# A nanobody against a DUF1439 protein

The target is a DUF1439 domain-containing protein from Oxalobacteraceae, possibly just one domain of it. The site spans strands, adjoining loops and a helical patch.

Target sequence: MTNPRRAVLARLGKALALPLFAAAMLTSCANMVGPRDVELPLEKLQKSLDKRFPLQHRALGVFEIQLSNPQLNTLLDNDRIALSTDLNVAPILTRQSWNGKLALSGRLVVDRQRNAVFLSDAQVDRFAIDGVGEGQQRQIAAAANVLVDKLLRDVPIYSLRPDELRYAGVQFTPTTIRTTPTALVVRVEPVK

Starting nanobody (VHH): DVQLQESGGGLVQAGGSLRLSCAASGSIDDFSALGWWRQAPGKEREFVARIVDFGITELADSVKGRFTISIDSAENTLALQMNRLKPEDTAVYYCFAFRRRSYWGQGTQVTVSS

In silico complex, binder last:
Amino acid sequence: MTNPRRAVLARLGKALALPLFAAAMLTSCANMVGPRDVELPLEKLQKSLDKRFPLQHRALGVFEIQLSNPQLNTLLDNDRIALSTDLNVAPILTRQSWNGKLALSGRLVVDRQRNAVFLSDAQVDRFAIDGVGEGQQRQIAAAANVLVDKLLRDVPIYSLRPDELRYAGVQFTPTTIRTTPTALVVRVEPVK
Amino acid sequence: DVQLQESGGGLVQAGGSLRLSCAASGSIDDFSALGWWRQAPGKEREFVARIVDFGITELADSVKGRFTISIDSAENTLALQMNRLKPEDTAVYYCFAFRRRSYWGQGTQVTVSS
Repeated sequence: MTNPRRAVLARLGKALALPLFAAAMLTSCANMVGPRDVELPLEKLQKSLDKRFPLQHRALGVFEIQLSNPQLNTLLDNDRIALSTDLNVAPILTRQSWNGKLALSGRLVVDRQRNAVFLSDAQVDRFAIDGVGEGQQRQIAAAANVLVDKLLRDVPIYSLRPDELRYAGVQFTPTTIRTTPTALVVRVEPVK
Repeated sequence: DVQLQESGGGLVQAGGSLRLSCAASGSIDDFSALGWWRQAPGKEREFVARIVDFGITELADSVKGRFTISIDSAENTLALQMNRLKPEDTAVYYCFAFRRRSYWGQGTQVTVSS
């Protein structure tokens, strides 16, 4: 007494059970994806930053300021960096210009909407301008912190790429930052 | 195009001192970071000390109070003064410089005997 319809249903039942178990296994693996670290070596940060320079700005209505040749380093304060640049200052009303160097530091902040890292609380640690009198140097120094904040506010230190924000089919968002002597480490967490 | 050459390594007894030097082929004042890393046998290279952006000095916790890093602009050299050496300080010490990218010296051996 062999019923071919019963045999087909038994095989179909086994086939249906197998995909359900496989789907459950896949769901369990996806739920185990947690926070991750994205390590960004200094050279990578430097290449990204190079694309944003030179920067130009008219300061105090009377000076043209150019920053160029940025060099970025991490600091061991866990979330701070140092940035140095070449500096050119040209008064608008003259053909004179002065060259110098600018070193600044600040705290790194994550912008989750832009998936990018920005400098906050920027402070000029040092600058030197060649051939400028002491009074003119004081005048430029007094404006420098305000200028640096305005000039760098919209310049990301690094923009995370889509492939840095995706792992095992799961989308991630940046949350926190720390520094090492050679890298920036961005903690990313699953969006879901 | 940047060449770094270390010198001053050698054998020393525990508690002793050594001074490492690093000569650069370009002006040492043009680098935004200068430092020393070390690598012990079977271990990964580890940070020792650096100078960042005109004089921010940073040292690894394991060497704070024993090591001092300095720049001699007149001699165009980077130096590491190592005092109260321990056997655990035994490693190859590498000079490091950063100007848009990393540059490494070939290393100098430091051996601290018990």

Residues are numbered sequentially along each chain, not by an antibody scheme. Every structure and change in binding here is computed, not measured. Each design mutates the running best, initially the starting nanobody.

## The strand around target Q71 and N73

With S32→R in CDR1, predicted binding comes out far weaker than for the running best. The binder's serine rests against target Q71 and hydrogen-bonds to N73 through side chain and backbone. Arginine leaves no reliable pose, perhaps because it is too long for this spot.

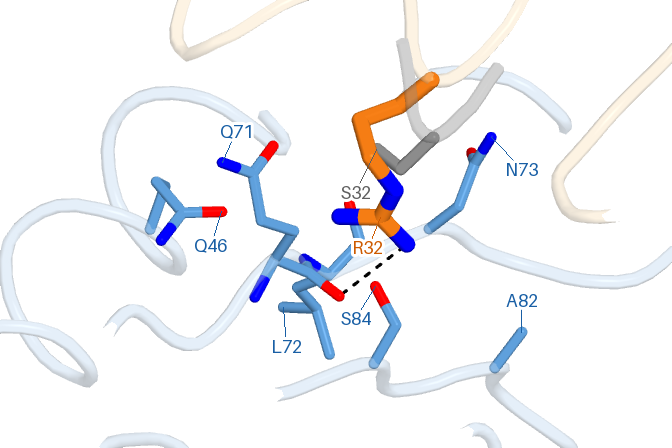
S32→R near target Q71 and N73, with the old side chain gray, the new one orange and target residues blue. Here and below, any dashes link polar atoms that lie close in one sampled model; the discussion ignores those that don't recur across predictions.

I56→F + E58→Y + F98→Q + R100→Y is predicted to be strongly unfavorable for binding. The original CDR2 pair covers target L75 and L76, while in CDR3, F98 meets target L42 and R100 forms a salt bridge with target D50. The variant cannot be placed confidently, and no single mutation can be blamed.

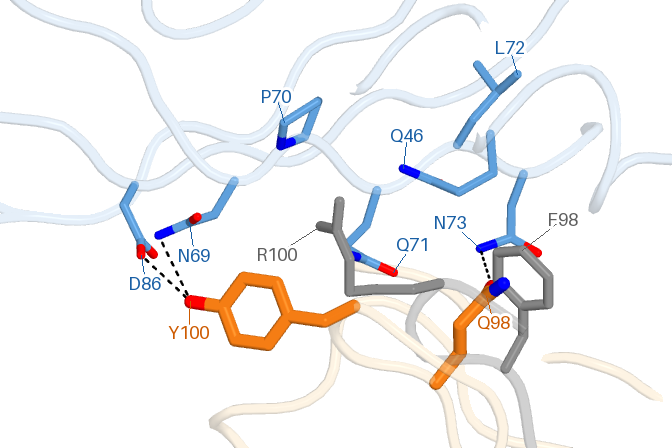
R100→Y and F98→Q near target Q46, Q71 and N73.

Versus the running best, S32→Y + R50→Y + D53→S + F98→L is predicted to bind far worse. Besides altering positions 32 and 98, it replaces two CDR2 hydrogen-bond partners: R50, which reaches the backbone of target T74 and P181, and D53, which reaches target S84. No dependable pose emerges to separate the effects.

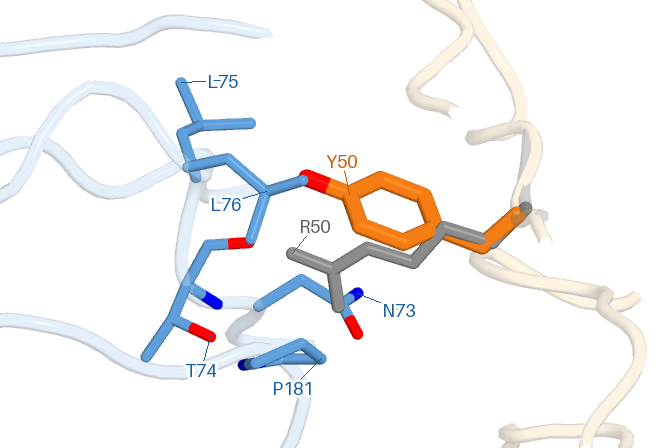
R50→Y, laid onto the earlier design's pose, near target T74 and P181.

Binding-wise, the S32→N variant is predicted to be impaired. Asparagine stays against target Q71 and finds the L72 backbone, but loses serine's side-chain bond to N73. Binder F54 also leaves target R126. Even a modest polar enlargement seems to fit less well.

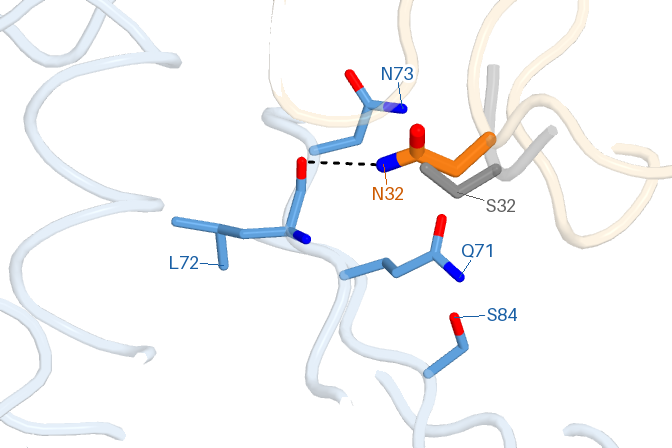
S32→N near target Q71, L72 and N73.

## CDR3 and the helical patch

Following F98→K, the target is expected to be bound better than by the running best. Lysine keeps phenylalanine's contact with target L42 and adds a hydrogen bond to the L72 backbone, plausibly because its greasy stem ends in an amine. Binder D30 and S32 gain backbone bonds to target Q71, although some contacts go, including binder R100's bond to target P70. F98→K is carried forward.

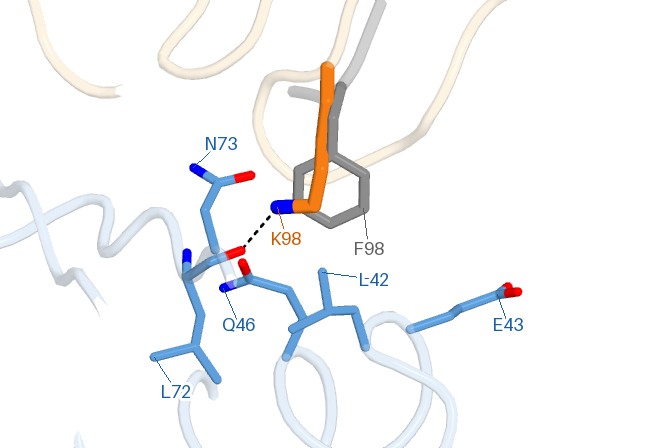
F98→K near target L42 and L72.

With K98→Q, modelled binding comes out weaker than for the running best. Glutamine only grazes target L42, Q71 and N73, and the L72 bond disappears, as do bonds from binder D30 and S32 to Q71. Polarity alone appears insufficient without lysine's reach or charge.

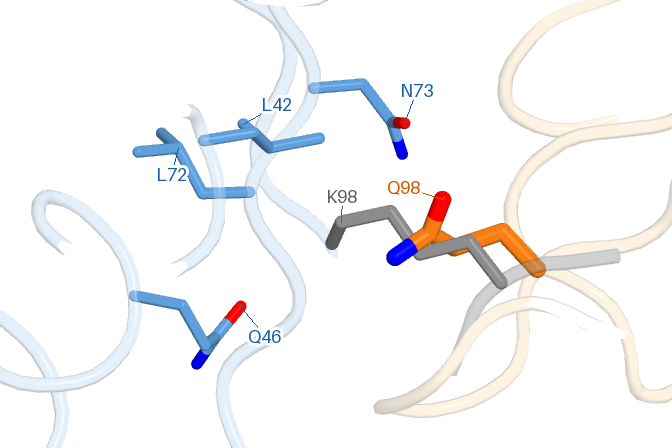
K98→Q near target L42, L72 and N73.

K98→Y is predicted to be strongly unfavorable for binding. Tyrosine touches target L42 but misses the L72 backbone, and binder D30 and S32 lose their backbone bonds to Q71. This resembles the earlier phenylalanine arrangement, suggesting that a ring cannot replace the amine.

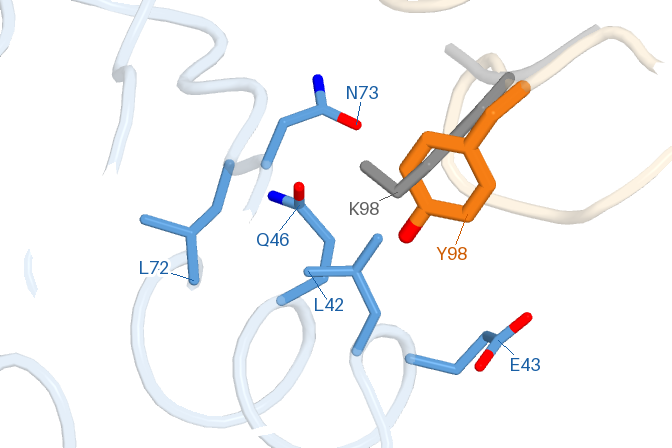
K98→Y near target L42 and L72.

Versus the running best, S32→L + A33→T + E58→L + K98→I is computed to bind far worse. Binder A33 only brushes target N73, but the other three residues hydrogen-bond to target Q71, N73, L76 and L72, and their replacements are nonpolar. Losing those bonds may explain why no credible pose is found.

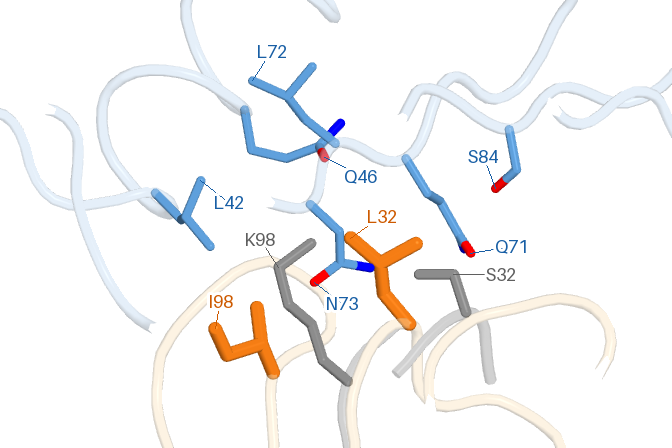
S32→L and K98→I near target L42, Q71 and N73.

Binding-wise, the D30→Y + I56→F + E58→Y + R100→Q variant is predicted to be unchanged. Binder Y30 loses the backbone bond to target Q71 and F56 leaves L75. Y58 lies across target L75, L76 and D77 without glutamate's backbone bond, while Q100 trades the salt bridge to target D50 for a hydrogen bond. New salt bridges, from binder D53 to target R126 and binder R99 to target D86, may offset the losses. The running best stays.

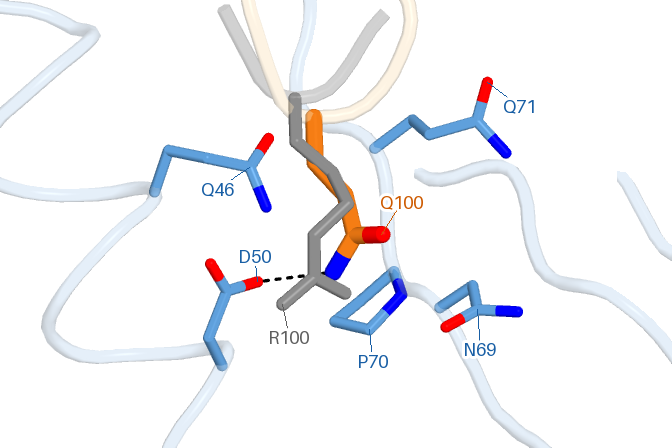
R100→Q near target Q46, D50 and N69.

Following D53→N + F54→N + K98→F + R100→G, the target is expected to be bound worse than by the running best. Binder N53 keeps the bond to target S84 and adds one to Q71, and N54 swaps contact with target R126 for A82 and D125. However, F98 lacks the bond to target L72 and glycine cannot pair with target D50. The CDR3 losses probably outweigh any CDR2 gain.

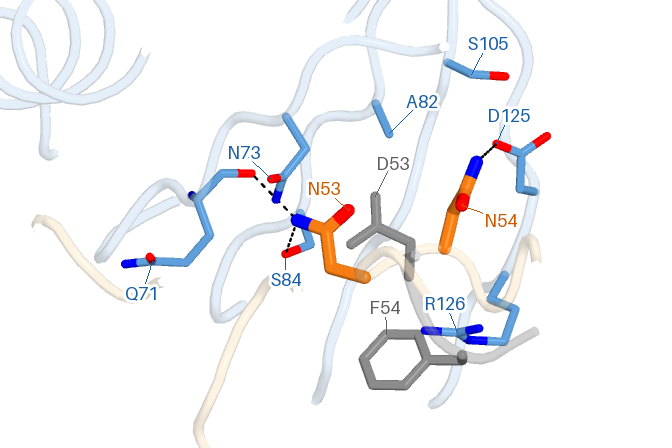
D53→N and F54→N near target S84, D125 and R126.

With D30→Q + R50→Q + F54→E + R100→I, predicted binding comes out far weaker than for the running best. Binder Q30 leaves target Q71, and Q50 keeps a bond to the T74 backbone but loses P181. E54 hardly reaches target R126 despite the opposite charge, and I100 gives up target Q46 and D50. The damage is too widespread to assign to one mutation.

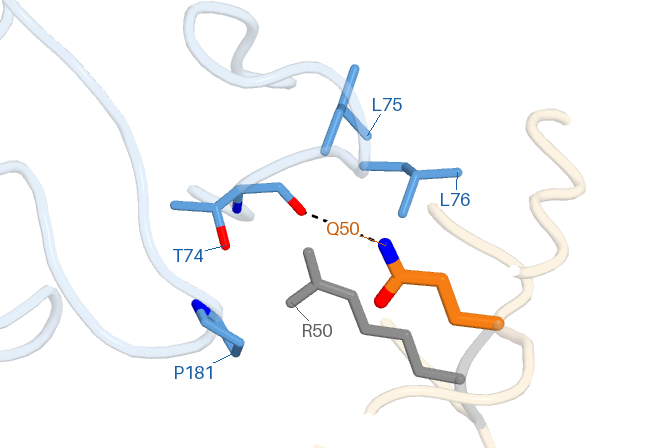
R50→Q near target T74 and P181.

R100→M alone is predicted to be unfavorable for binding. Arginine leans on target Q46 and pairs with D50, whereas methionine merely skims Q71. Binder D30 also loses its bond to Q71. A long side chain apparently needs a polar tip to engage the target's aspartate.

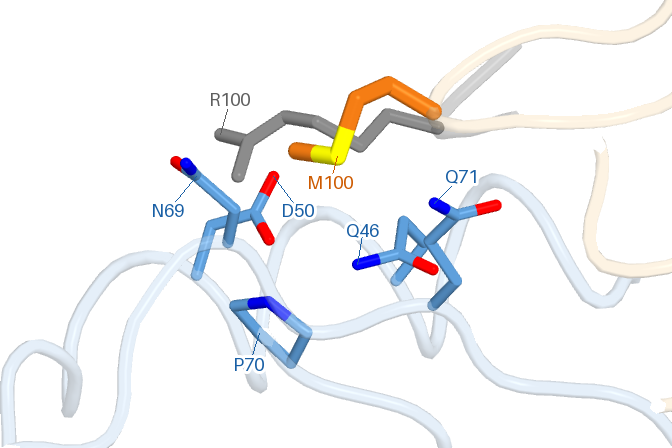
R100→M near target Q46, D50 and Q71.

## CDR2, CDR1 and the strands they meet

Versus the running best, G55→V in CDR2 is predicted to bind better. Glycine makes no lasting contact, but valine settles against target D125, and binder I56 joins it. The added surface seems to outweigh losing the backbone bonds from binder D30 and S32 to target Q71, and binder F47's contact with target P181. G55→V is carried forward.

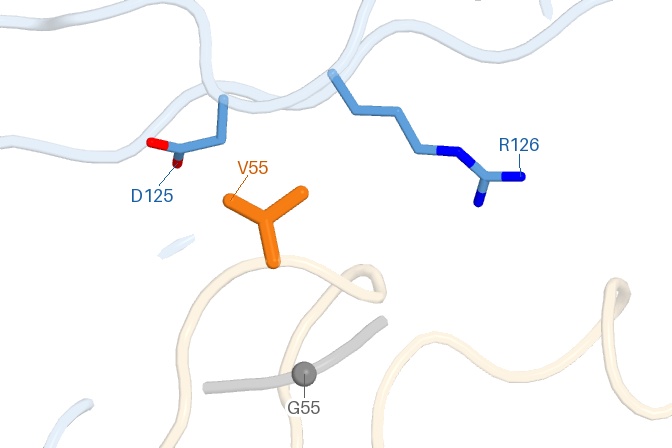
G55→V near target D125 and R126.

Binding-wise, the D30→N + D53→N + R99→N + R100→K variant is predicted to be improved. Binder N53 exchanges the bond to target S84 for bonds to D125 and the L104 backbone, and losing its charge may ease the approach to acidic D125. K100 keeps the salt bridge to target D50 and bonds to N69, while position 99 remains marginal. Binder N30 and S32 restore the backbone bonds to target Q71, and binder D29 pairs with target R126. All four mutations are carried forward and share the credit.

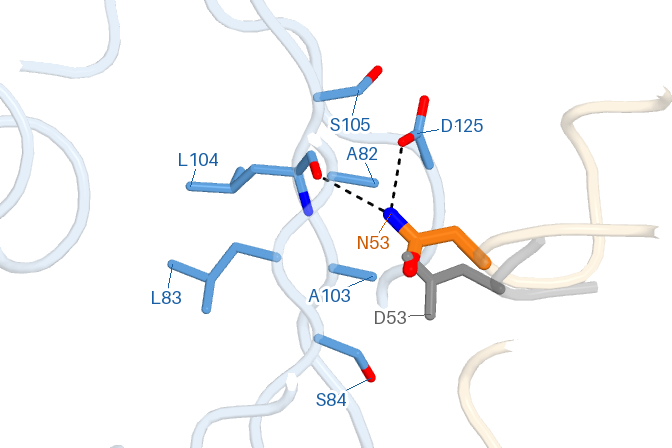
D53→N near target S84, L104 and D125.

Following V55→N, the target is expected to be bound about as well as by the running best. Asparagine keeps valine's contact with target D125 and adds a hydrogen bond to its backbone, without clear benefit. Occupying this space may matter more than polarity. Valine stays.

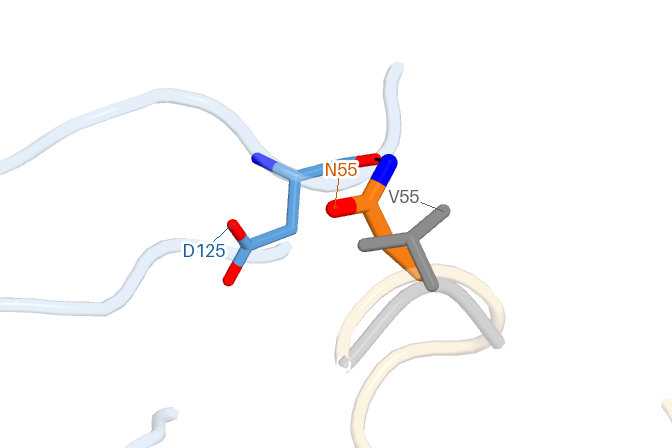
V55→N beside target D125.

With S32→Y, predicted binding comes out weaker than for the running best. Tyrosine stretches to target S84 and K101 and bonds to D86, but gives up serine's hydrogen bonds to Q71 and N73. Binder N30 loses its Q71 bond too. As with arginine and asparagine, extra size seems a poor trade here.

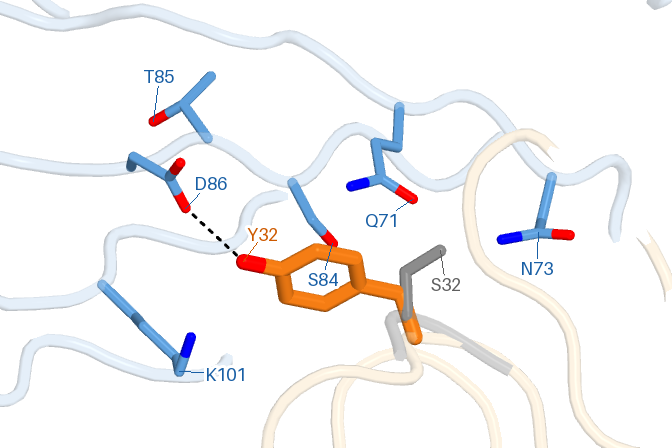
S32→Y near target Q71, S84, D86 and K101.

## The whole interface

The best design overall carries D30→N + D53→N + G55→V + F98→K + R99→N + R100→K. It is predicted to bind far better than the start, with a confidently modelled interface.

Final sequence: DVQLQESGGGLVQAGGSLRLSCAASGSIDNFSALGWWRQAPGKEREFVARIVNFVITELADSVKGRFTISIDSAENTLALQMNRLKPEDTAVYYCFAKNKRSYWGQGTQVTVSS

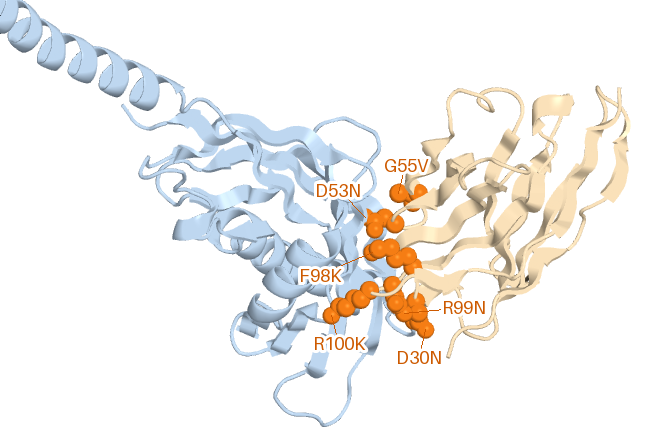
The final complex, with the target pale blue, the binder pale orange and side chains that differ from the start as orange spheres.

The predictions favor a binder that hydrogen-bonds along target Q71, L72 and N73. That means a small serine at 32 and a lysine at 98, which in the final model bonds to L72 and N73. At 100 they favor a positive side chain facing target D50, though glutamine is tolerated in one combination.

Beside target D125, they favor a modest side chain at 55, valine or asparagine, over glycine. Asparagine at 53 fits there too, but is never tested alone. Binder R50, V52, I56, E58 and F47 hold target T74 to L76, and binder D29 and F54 engage target R126, though their individual contributions remain unresolved.

The predictions argue against enlarging position 32, placing a ring or glutamine at 98, and putting a nonpolar residue at 100.